An arginine stands on a helix of our target, a stress-response A/B barrel domain-containing protein from Chloroflexota, offering both a charged tip and a long hydrocarbon stem. Facing it is a nanobody of 126 residues. Nothing here is measured: every structure and every effect on binding is a prediction.

The target sequence: MIRHIFLGKARAEATPEQLEELCAAWRSLVGQVPGLRSLVAGRNISPRDQQYTVALVADLDDMEAWERYMQHPAHVAISQRLTSKLIQSDGRAMVQLVMEGQ

The starting nanobody: EVQLVESGGGLVQPGGSLRLSCAASGRTSGLLLMAWYRQAPGKGRELVAGIFGSIDTDYADSVKGRFTISRDNAKNTLYLQMNSLRPEDTAVYYCAASRNITSPNNPFAEEKMDYWGQGTLVTVSS

The predicted pose of the binder on its target:
Amino acid sequence: MIRHIFLGKARAEATPEQLEELCAAWRSLVGQVPGLRSLVAGRNISPRDQQYTVALVADLDDMEAWERYMQHPAHVAISQRLTSKLIQSDGRAMVQLVMEGQ
Amino acid sequence: EVQLVESGGGLVQPGGSLRLSCAASGRTSGLLLMAWYRQAPGKGRELVAGIFGSIDTDYADSVKGRFTISRDNAKNTLYLQMNSLRPEDTAVYYCAASRNITSPNNPFAEEKMDYWGQGTLVTVSS
């Protein structure tokens, strides 16, 4: 199993409500993307570090499922219509982790 | 299940304004796509305006600059502000919604919308 982690820094004009809409859009991908098992997303609540203001954690069957996720039309639509308008292009990070026992 | 109910239609003179409302009820969380369609007598149903979340909007060329789509998530309500109305805007206006995202280039394809209202009639007298 692969765990995909994304961190994003919101643009100055993005509102908390808009960021919640983005998170809900990401969650909607479960059940649409084959091999996407789960997706958790939310705004950063840390009182100590706000370098990133939103995050998601997605669990996928394997790296092939991850490629389908990244290229899926629903994911691309969210990226083009929401993420690009709400999240700084130079304030993003992602990693993929191999999850043992899965 | 989601229920959509339109209101605010009526008779208006050319150049006038109306505001349509669409109240959503039931399991309304996760309705990412909402849109207004219209159907004039003897014509097919066409997209008027769509909104992705509360942020990104699409408009038919015929209504750009005159109509404004907006959404109030706290009230689960979609709006269409119609200004500078013309006789050719006469139609039954339908509210539609979907949880599904079908493509970045045509997210408001009529056949992909899951939920529909019953419509509200707008008549612009010439």

Residues are numbered sequentially along each chain, without an antibody scheme. The arginine is the target's Arg81, and nearby lies another helical stretch carrying its Gln18, Glu21 and Ala25. The nanobody's CDR2 loop spans both stretches, CDR1 touches Ala25, and CDR3 lies along the target from Pro73 to Arg81. Each candidate is made from the best design so far and compared with it.

## Glutamine at 54

What is the binding outcome of S54Q, in CDR2? No meaningful shift is predicted. Ser54 hydrogen-bonds to the target's Glu21 through both backbone and side chain. Glutamine keeps the backbone bond and simply rests against Glu21, while the binder's Phe52 loses contact with the target's Ala77. The serine hydroxyl therefore seems replaceable, but we stay with the starting design.

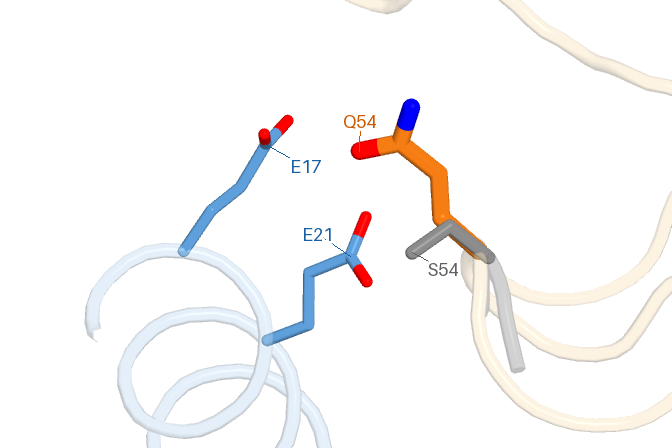
S54Q beside the target's Glu17 and Glu21, with the old side chain gray, the new one orange and target residues blue. Each close-up shows one of several predicted models, with close polar atoms joined by dashes; a bond that most other predictions lack is treated as absent in the text.

## Leucine at 53

What would you expect G53L, next door, to do to binding? Probably strengthen it greatly, the prediction says. Glycine has no side chain and hardly reaches the target's Glu21, whereas leucine packs against it. Even a glutamate has nonpolar carbons to cover, and leucine plausibly fills empty space beside them. It may also make the loop less flexible. We carry G53L forward.

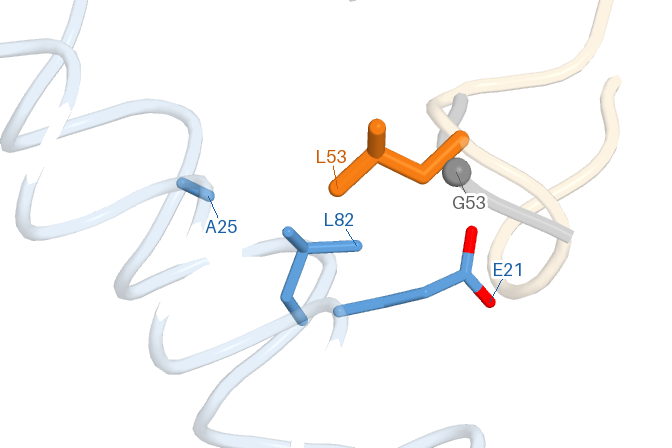
G53L with the target's Glu21, Ala25 and Leu82.

## Methionine at 58

Is D58M, also in CDR2, a gain, a loss or neutral? A predicted loss. Asp58 forms a salt bridge with the target's Arg81, which uncharged methionine only grazes. The backbone hydrogen bond from the binder's Pro104 to that arginine goes too. A negative charge seems useful here, so Asp58 stays.

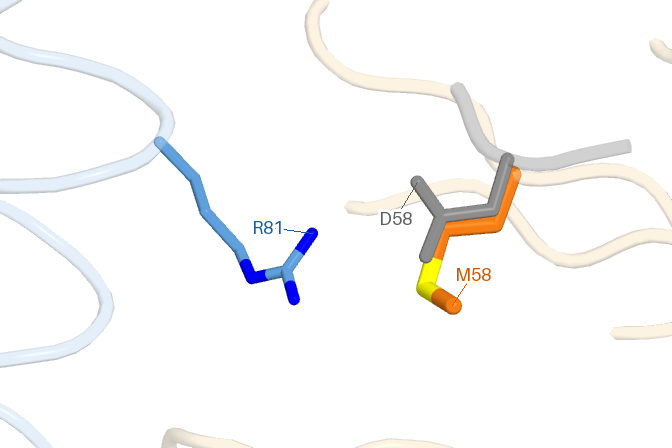
D58M and the target's Arg81.

## Serine at 100

Does N100S, in CDR3, make this a weaker binder? No, the two are predicted to be about equivalent. Asparagine and serine alike only brush Gln32, in a loop of the target, so exchanging these small polar side chains probably puts little at stake. We keep Asn100.

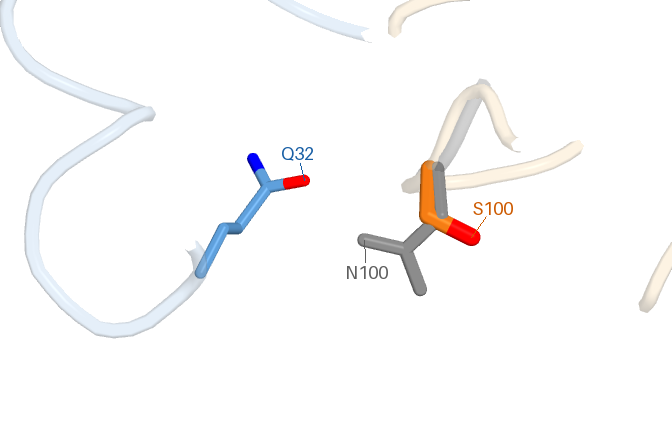
N100S near the target's Gln32.

## Positions 98, 103 and 107

How would you describe the joint impact of S98E, S103D and P107I, all in CDR3? Positive, by the prediction. Position 98 has no lasting target contact before or after, and Asp103 comes just within reach of the target's Pro73. Ile107 lies against the target's Arg81, as proline did. Elsewhere, the binder's Ile55 gains a backbone hydrogen bond to the target's Lys85, while Pro104 loses its own to Arg81.

Isoleucine may suit the arginine's stem better, but we cannot assign the credit to any single change. All three join G53L in the best design so far.

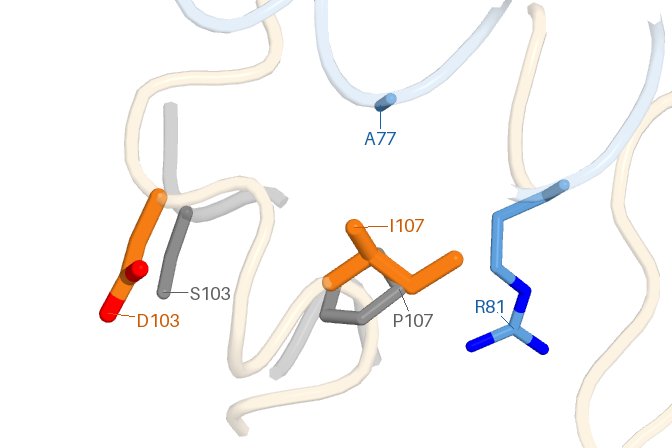
P107I and S103D with the target's Ala77 and Arg81.

## Phenylalanine at 101

What comes of I101F, in CDR3? A large reduction in predicted binding. Ile101 now sits on the target's Ala74 and Ala77, and phenylalanine touches the same residues. The binder's Asn100 gains contact with the target's Gln32, and its Ile55 loses contact with Glu21. These shifts hardly explain so large a drop; perhaps the rigid ring fits poorly so close to the helix. Ile101 stays.

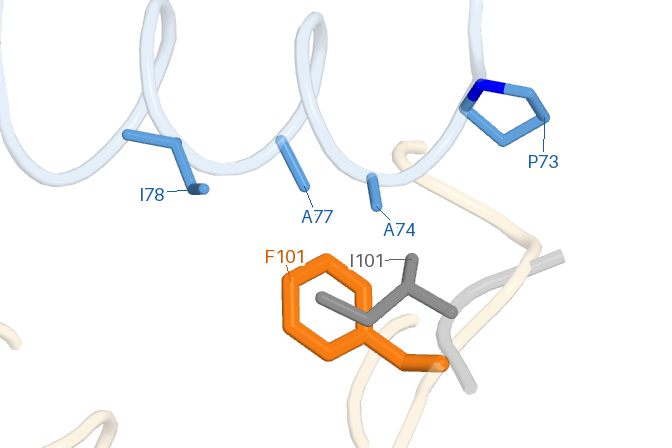
I101F with the target's Pro73, Ala74, Ala77 and Ile78.

## Leucine at 54

What, if anything, should S54L do to the strength of binding? It is expected to weaken it sharply. Leucine lies against the target's Glu17 and Glu21, but the side-chain and backbone hydrogen bonds to Glu21 are gone. Recall that glutamine, in an earlier background, keeps the backbone bond at no evident cost. The likely trouble is losing that bond, or putting a greasy group among carboxylates. We keep Ser54.

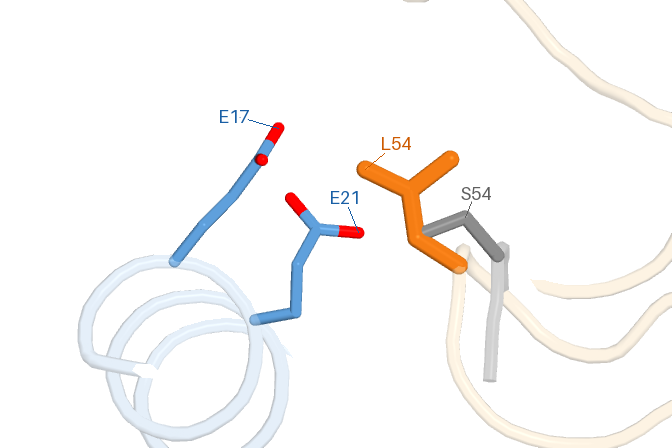
S54L beside the target's Glu17 and Glu21.

## Serine at 56

Would you call D56S, in CDR2, a gain, a loss or neutral? Neutral, as computed. Asp56 packs against the target's Arg81 and forms salt bridges with it and Lys85. Serine gives up the charge pairing, yet still lies against Arg81 and hydrogen-bonds to it. That may be compensation enough, since a salt bridge must repay the cost of stripping water from its charges. With nothing gained, Asp56 remains.

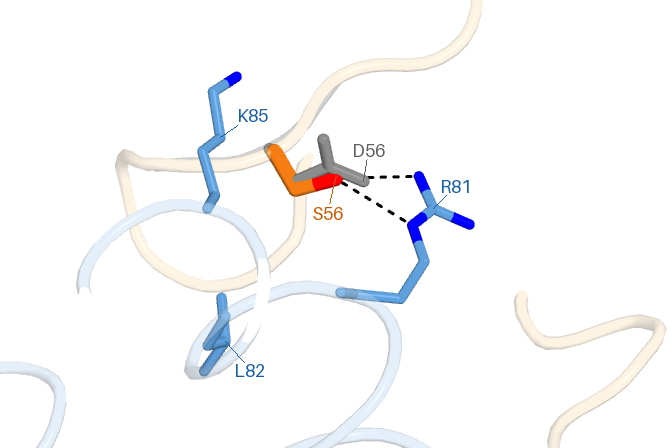
D56S with the target's Arg81, Leu82 and Lys85.

## Positions 53, 56 and 99

Do L53V and D56R in CDR2, with R99S in CDR3, make a weaker binder? Yes, a far weaker one is predicted. No reliable bound arrangement emerges, so we can reason only from the old contacts. Valine shortens the side chain covering the target's Glu21, and Arg56 would bring positive charge toward the target's Arg81 and Lys85. The binder's Arg99 has no stable contact to lose. Repulsion is plausible, but the causes cannot be separated, and we adopt none of these changes.

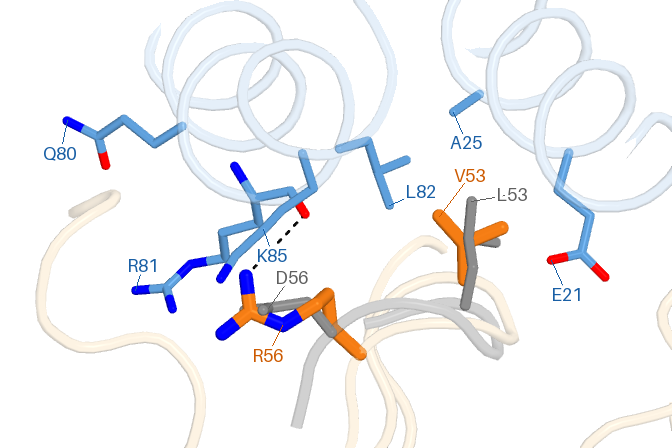
D56R and L53V with target residues including Glu21, Arg81 and Lys85.

## Leucine at 104

How would you rate the effect of P104L, in CDR3? The predicted effect is negative. Leucine meets the same target residues as proline: Pro73, Val76 and Ala77. Farther off, however, the binder's Ile55 loses its backbone hydrogen bond to the target's Lys85. Proline's compact ring may hold the loop in a shape that seats the whole nanobody better. Pro104 stays.

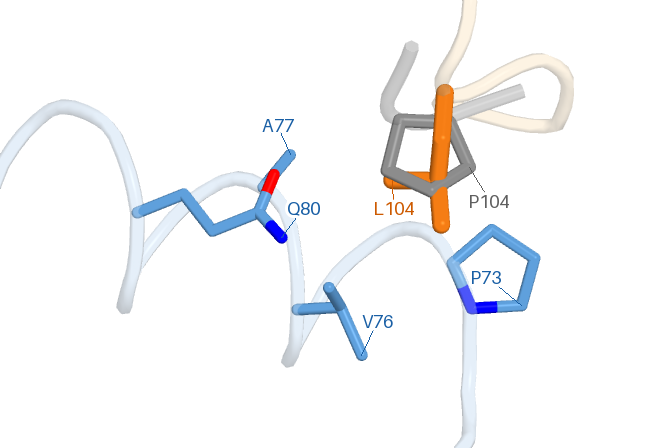
P104L with the target's Pro73, Val76, Ala77 and Gln80.

## Positions 52, 53 and 58

What is the outcome of combining F52Y, L53V and D58R in CDR2? A steep reduction in predicted binding, with no trustworthy placement on the target. In the best design so far, Phe52 nestles among the target's Ala77, Ile78, Arg81 and Leu82. Tyrosine would add a hydroxyl to that largely nonpolar patch, valine would have less reach toward Glu21, and Arg58 would confront Arg81 with a like charge. Any of these could contribute, and none is kept.

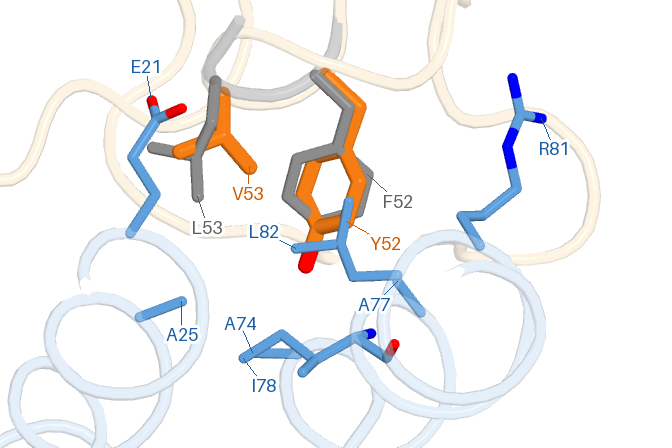
F52Y and L53V laid onto the earlier design's pose, with target residues including Glu21, Ile78, Arg81 and Leu82.

## Glutamate at 107

What would you expect from I107E, in CDR3? Much weaker binding, according to the prediction. Glutamate forms a salt bridge with the target's Arg81 in place of isoleucine's packing, and the binder's Ile55 loses touch with the target's Leu86. Arg81 already pairs with the binder's Asp56 and Asp58, so another acid probably offers less than nonpolar cover does. We keep Ile107.

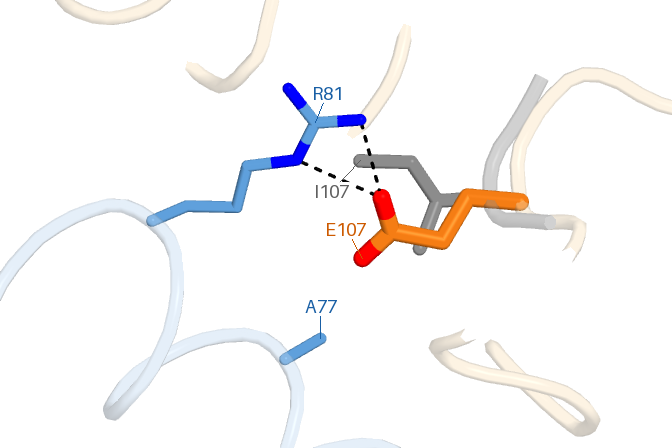
I107E with the target's Ala77 and Arg81.

## Aspartate at 32

Gain, loss or neutral: where would you put L32D, in CDR1? It is a computed loss. Leucine rests on the target's Ala25, while aspartate leaves it and only skims the target's Ser28. The binder's Ile55 also loses its contact with Glu21 and its backbone bond to Lys85. A short, charged side chain seems a poor partner for alanine's methyl group, and Leu32 stays.

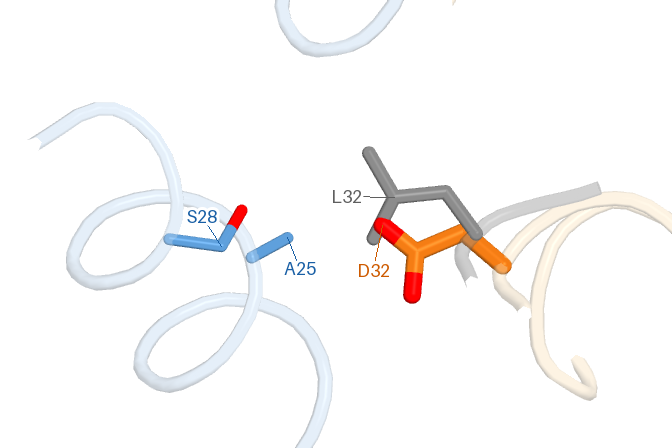
L32D with the target's Ala25 and Ser28.

## Positions 105, 113 and 114

Is the binder any weaker with N105D, M113F and D114A, all in CDR3? No, its predicted binding is much the same. Position 105 just grazes the target's Gln80 as either asparagine or aspartate, and positions 113 and 114 make no sustained target contact in either form. They appear peripheral, and we leave these changes behind.

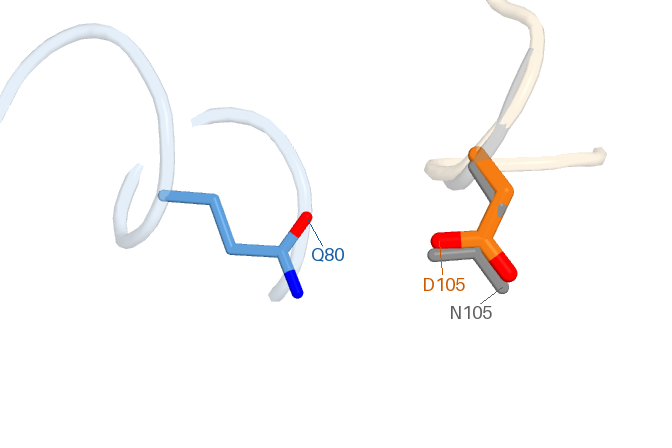
N105D near the target's Gln80.

## Arginine at 105

How would you describe the impact of the opposite charge, N105R? Negligible, as modelled. Asparagine's faint contact with the target's Gln80 disappears, and arginine finds no steady partner. With the previous candidate, this suggests that charge matters little here. Asn105 remains.

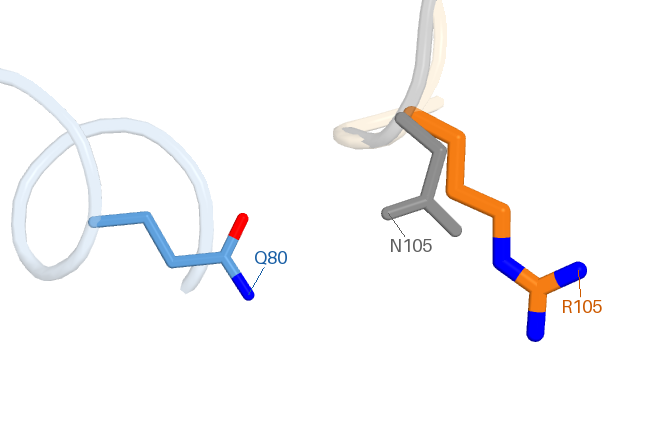
N105R near the target's Gln80.

## Positions 58, 101 and 104

What happens to binding with D58E in CDR2 plus I101L and P104V in CDR3? A large reduction is predicted. Glu58 preserves the salt bridge to the target's Arg81. Leu101 still touches the target's Ala74, and Val104 its Pro73 and Val76, but both let go of Ala77. The binder's Ile55 also loses its backbone bond to Lys85. Uncovering Ala77 may matter, though no change is isolated: similar chemistry need not give a similar fit. We keep none of them.

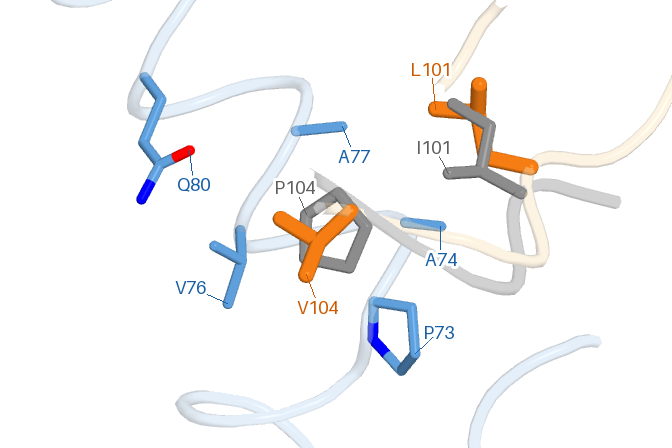
P104V and I101L with the target's Pro73, Ala74, Val76, Ala77 and Gln80.

## Positions 56, 104 and 107

What do you suppose D56V in CDR2 does together with P104Y and I107E in CDR3? The set is predicted to weaken binding severely, and the nanobody cannot be placed with confidence. Valine removes the charge that pairs with the target's Arg81 and Lys85, and tyrosine puts a bulky ring where proline meets the target's helix. I107E is already very costly alone and might suffice to explain the result. The best design so far is unchanged.

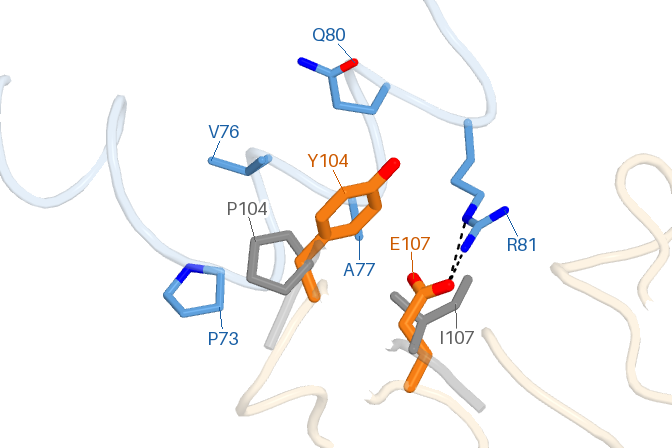
P104Y and I107E with the target's Pro73, Val76, Ala77, Gln80 and Arg81.

## Positions 55, 99 and 100

Do I55V in CDR2 and R99S and N100K in CDR3 add up to a gain, a loss or neither? A predicted loss. Val55 retains isoleucine's contacts with the target's Gln18, Leu82 and Leu86, but no longer reaches Glu21. Its backbone bond to the target's Lys85 gives way to packing, and the binder's Asp56 now leans on that lysine too. Ser99 and Lys100 only brush the target's Gln32. The contacts point toward position 55 without proving it responsible, and we set this candidate aside.

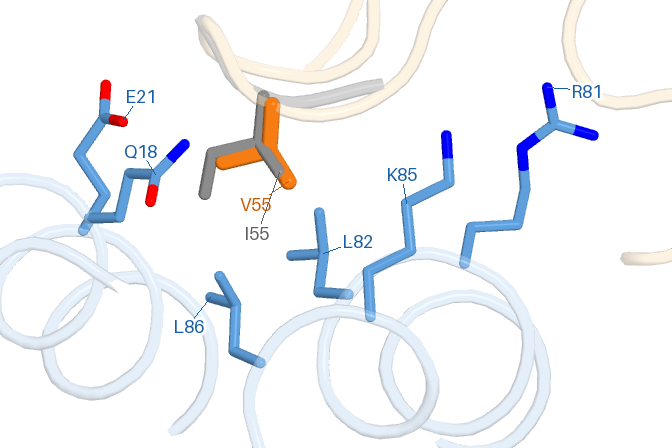
I55V with the target's Gln18, Glu21, Arg81, Leu82, Lys85 and Leu86.

## What does this target want?

The best design overall carries G53L, S98E, S103D and P107I. It is predicted to bind far better than the start, with moderate confidence in the modelled interface.

Its sequence: EVQLVESGGGLVQPGGSLRLSCAASGRTSGLLLMAWYRQAPGKGRELVAGIFLSIDTDYADSVKGRFTISRDNAKNTLYLQMNSLRPEDTAVYYCAAERNITDPNNIFAEEKMDYWGQGTLVTVSS

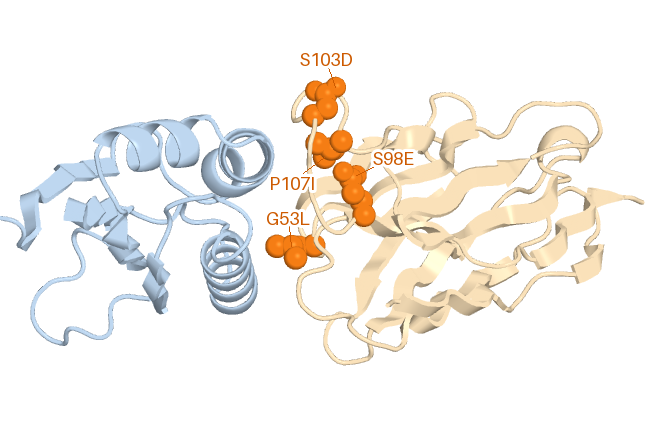
The whole final complex, with the target pale blue, the binder pale orange and the side chains that differ from the start as orange spheres.

Around the target's Glu21, the predictions favor packing alongside hydrogen bonding. Leucine at binder position 53 is the clearest single gain. Position 54 does best with a polar residue that preserves the backbone bond, serine or glutamine, and the framework's Asn73 also hydrogen-bonds to Glu21. Nearby, nonpolar Leu32 suits the target's Ala25.

Around the target's Arg81, they favor an acid at binder position 58 and nonpolar cover at 107, while 56 accepts aspartate or serine. The binder's Phe52 and Ile55 supply hydrophobic contact around the target's Leu82, though neither is tested alone. Over the target's Ala77, shape seems to count, with the binder's Ile101 and Pro104 preferred. Binder positions 100 and 105 appear more forgiving.

The predictions argue against leucine at 54 or 104, phenylalanine at 101, an acid at 32 or 107, and removing the charge at 58. Less certainly, since these appear only in combinations, they discourage arginine at 56 or 58, where it would face the target's own.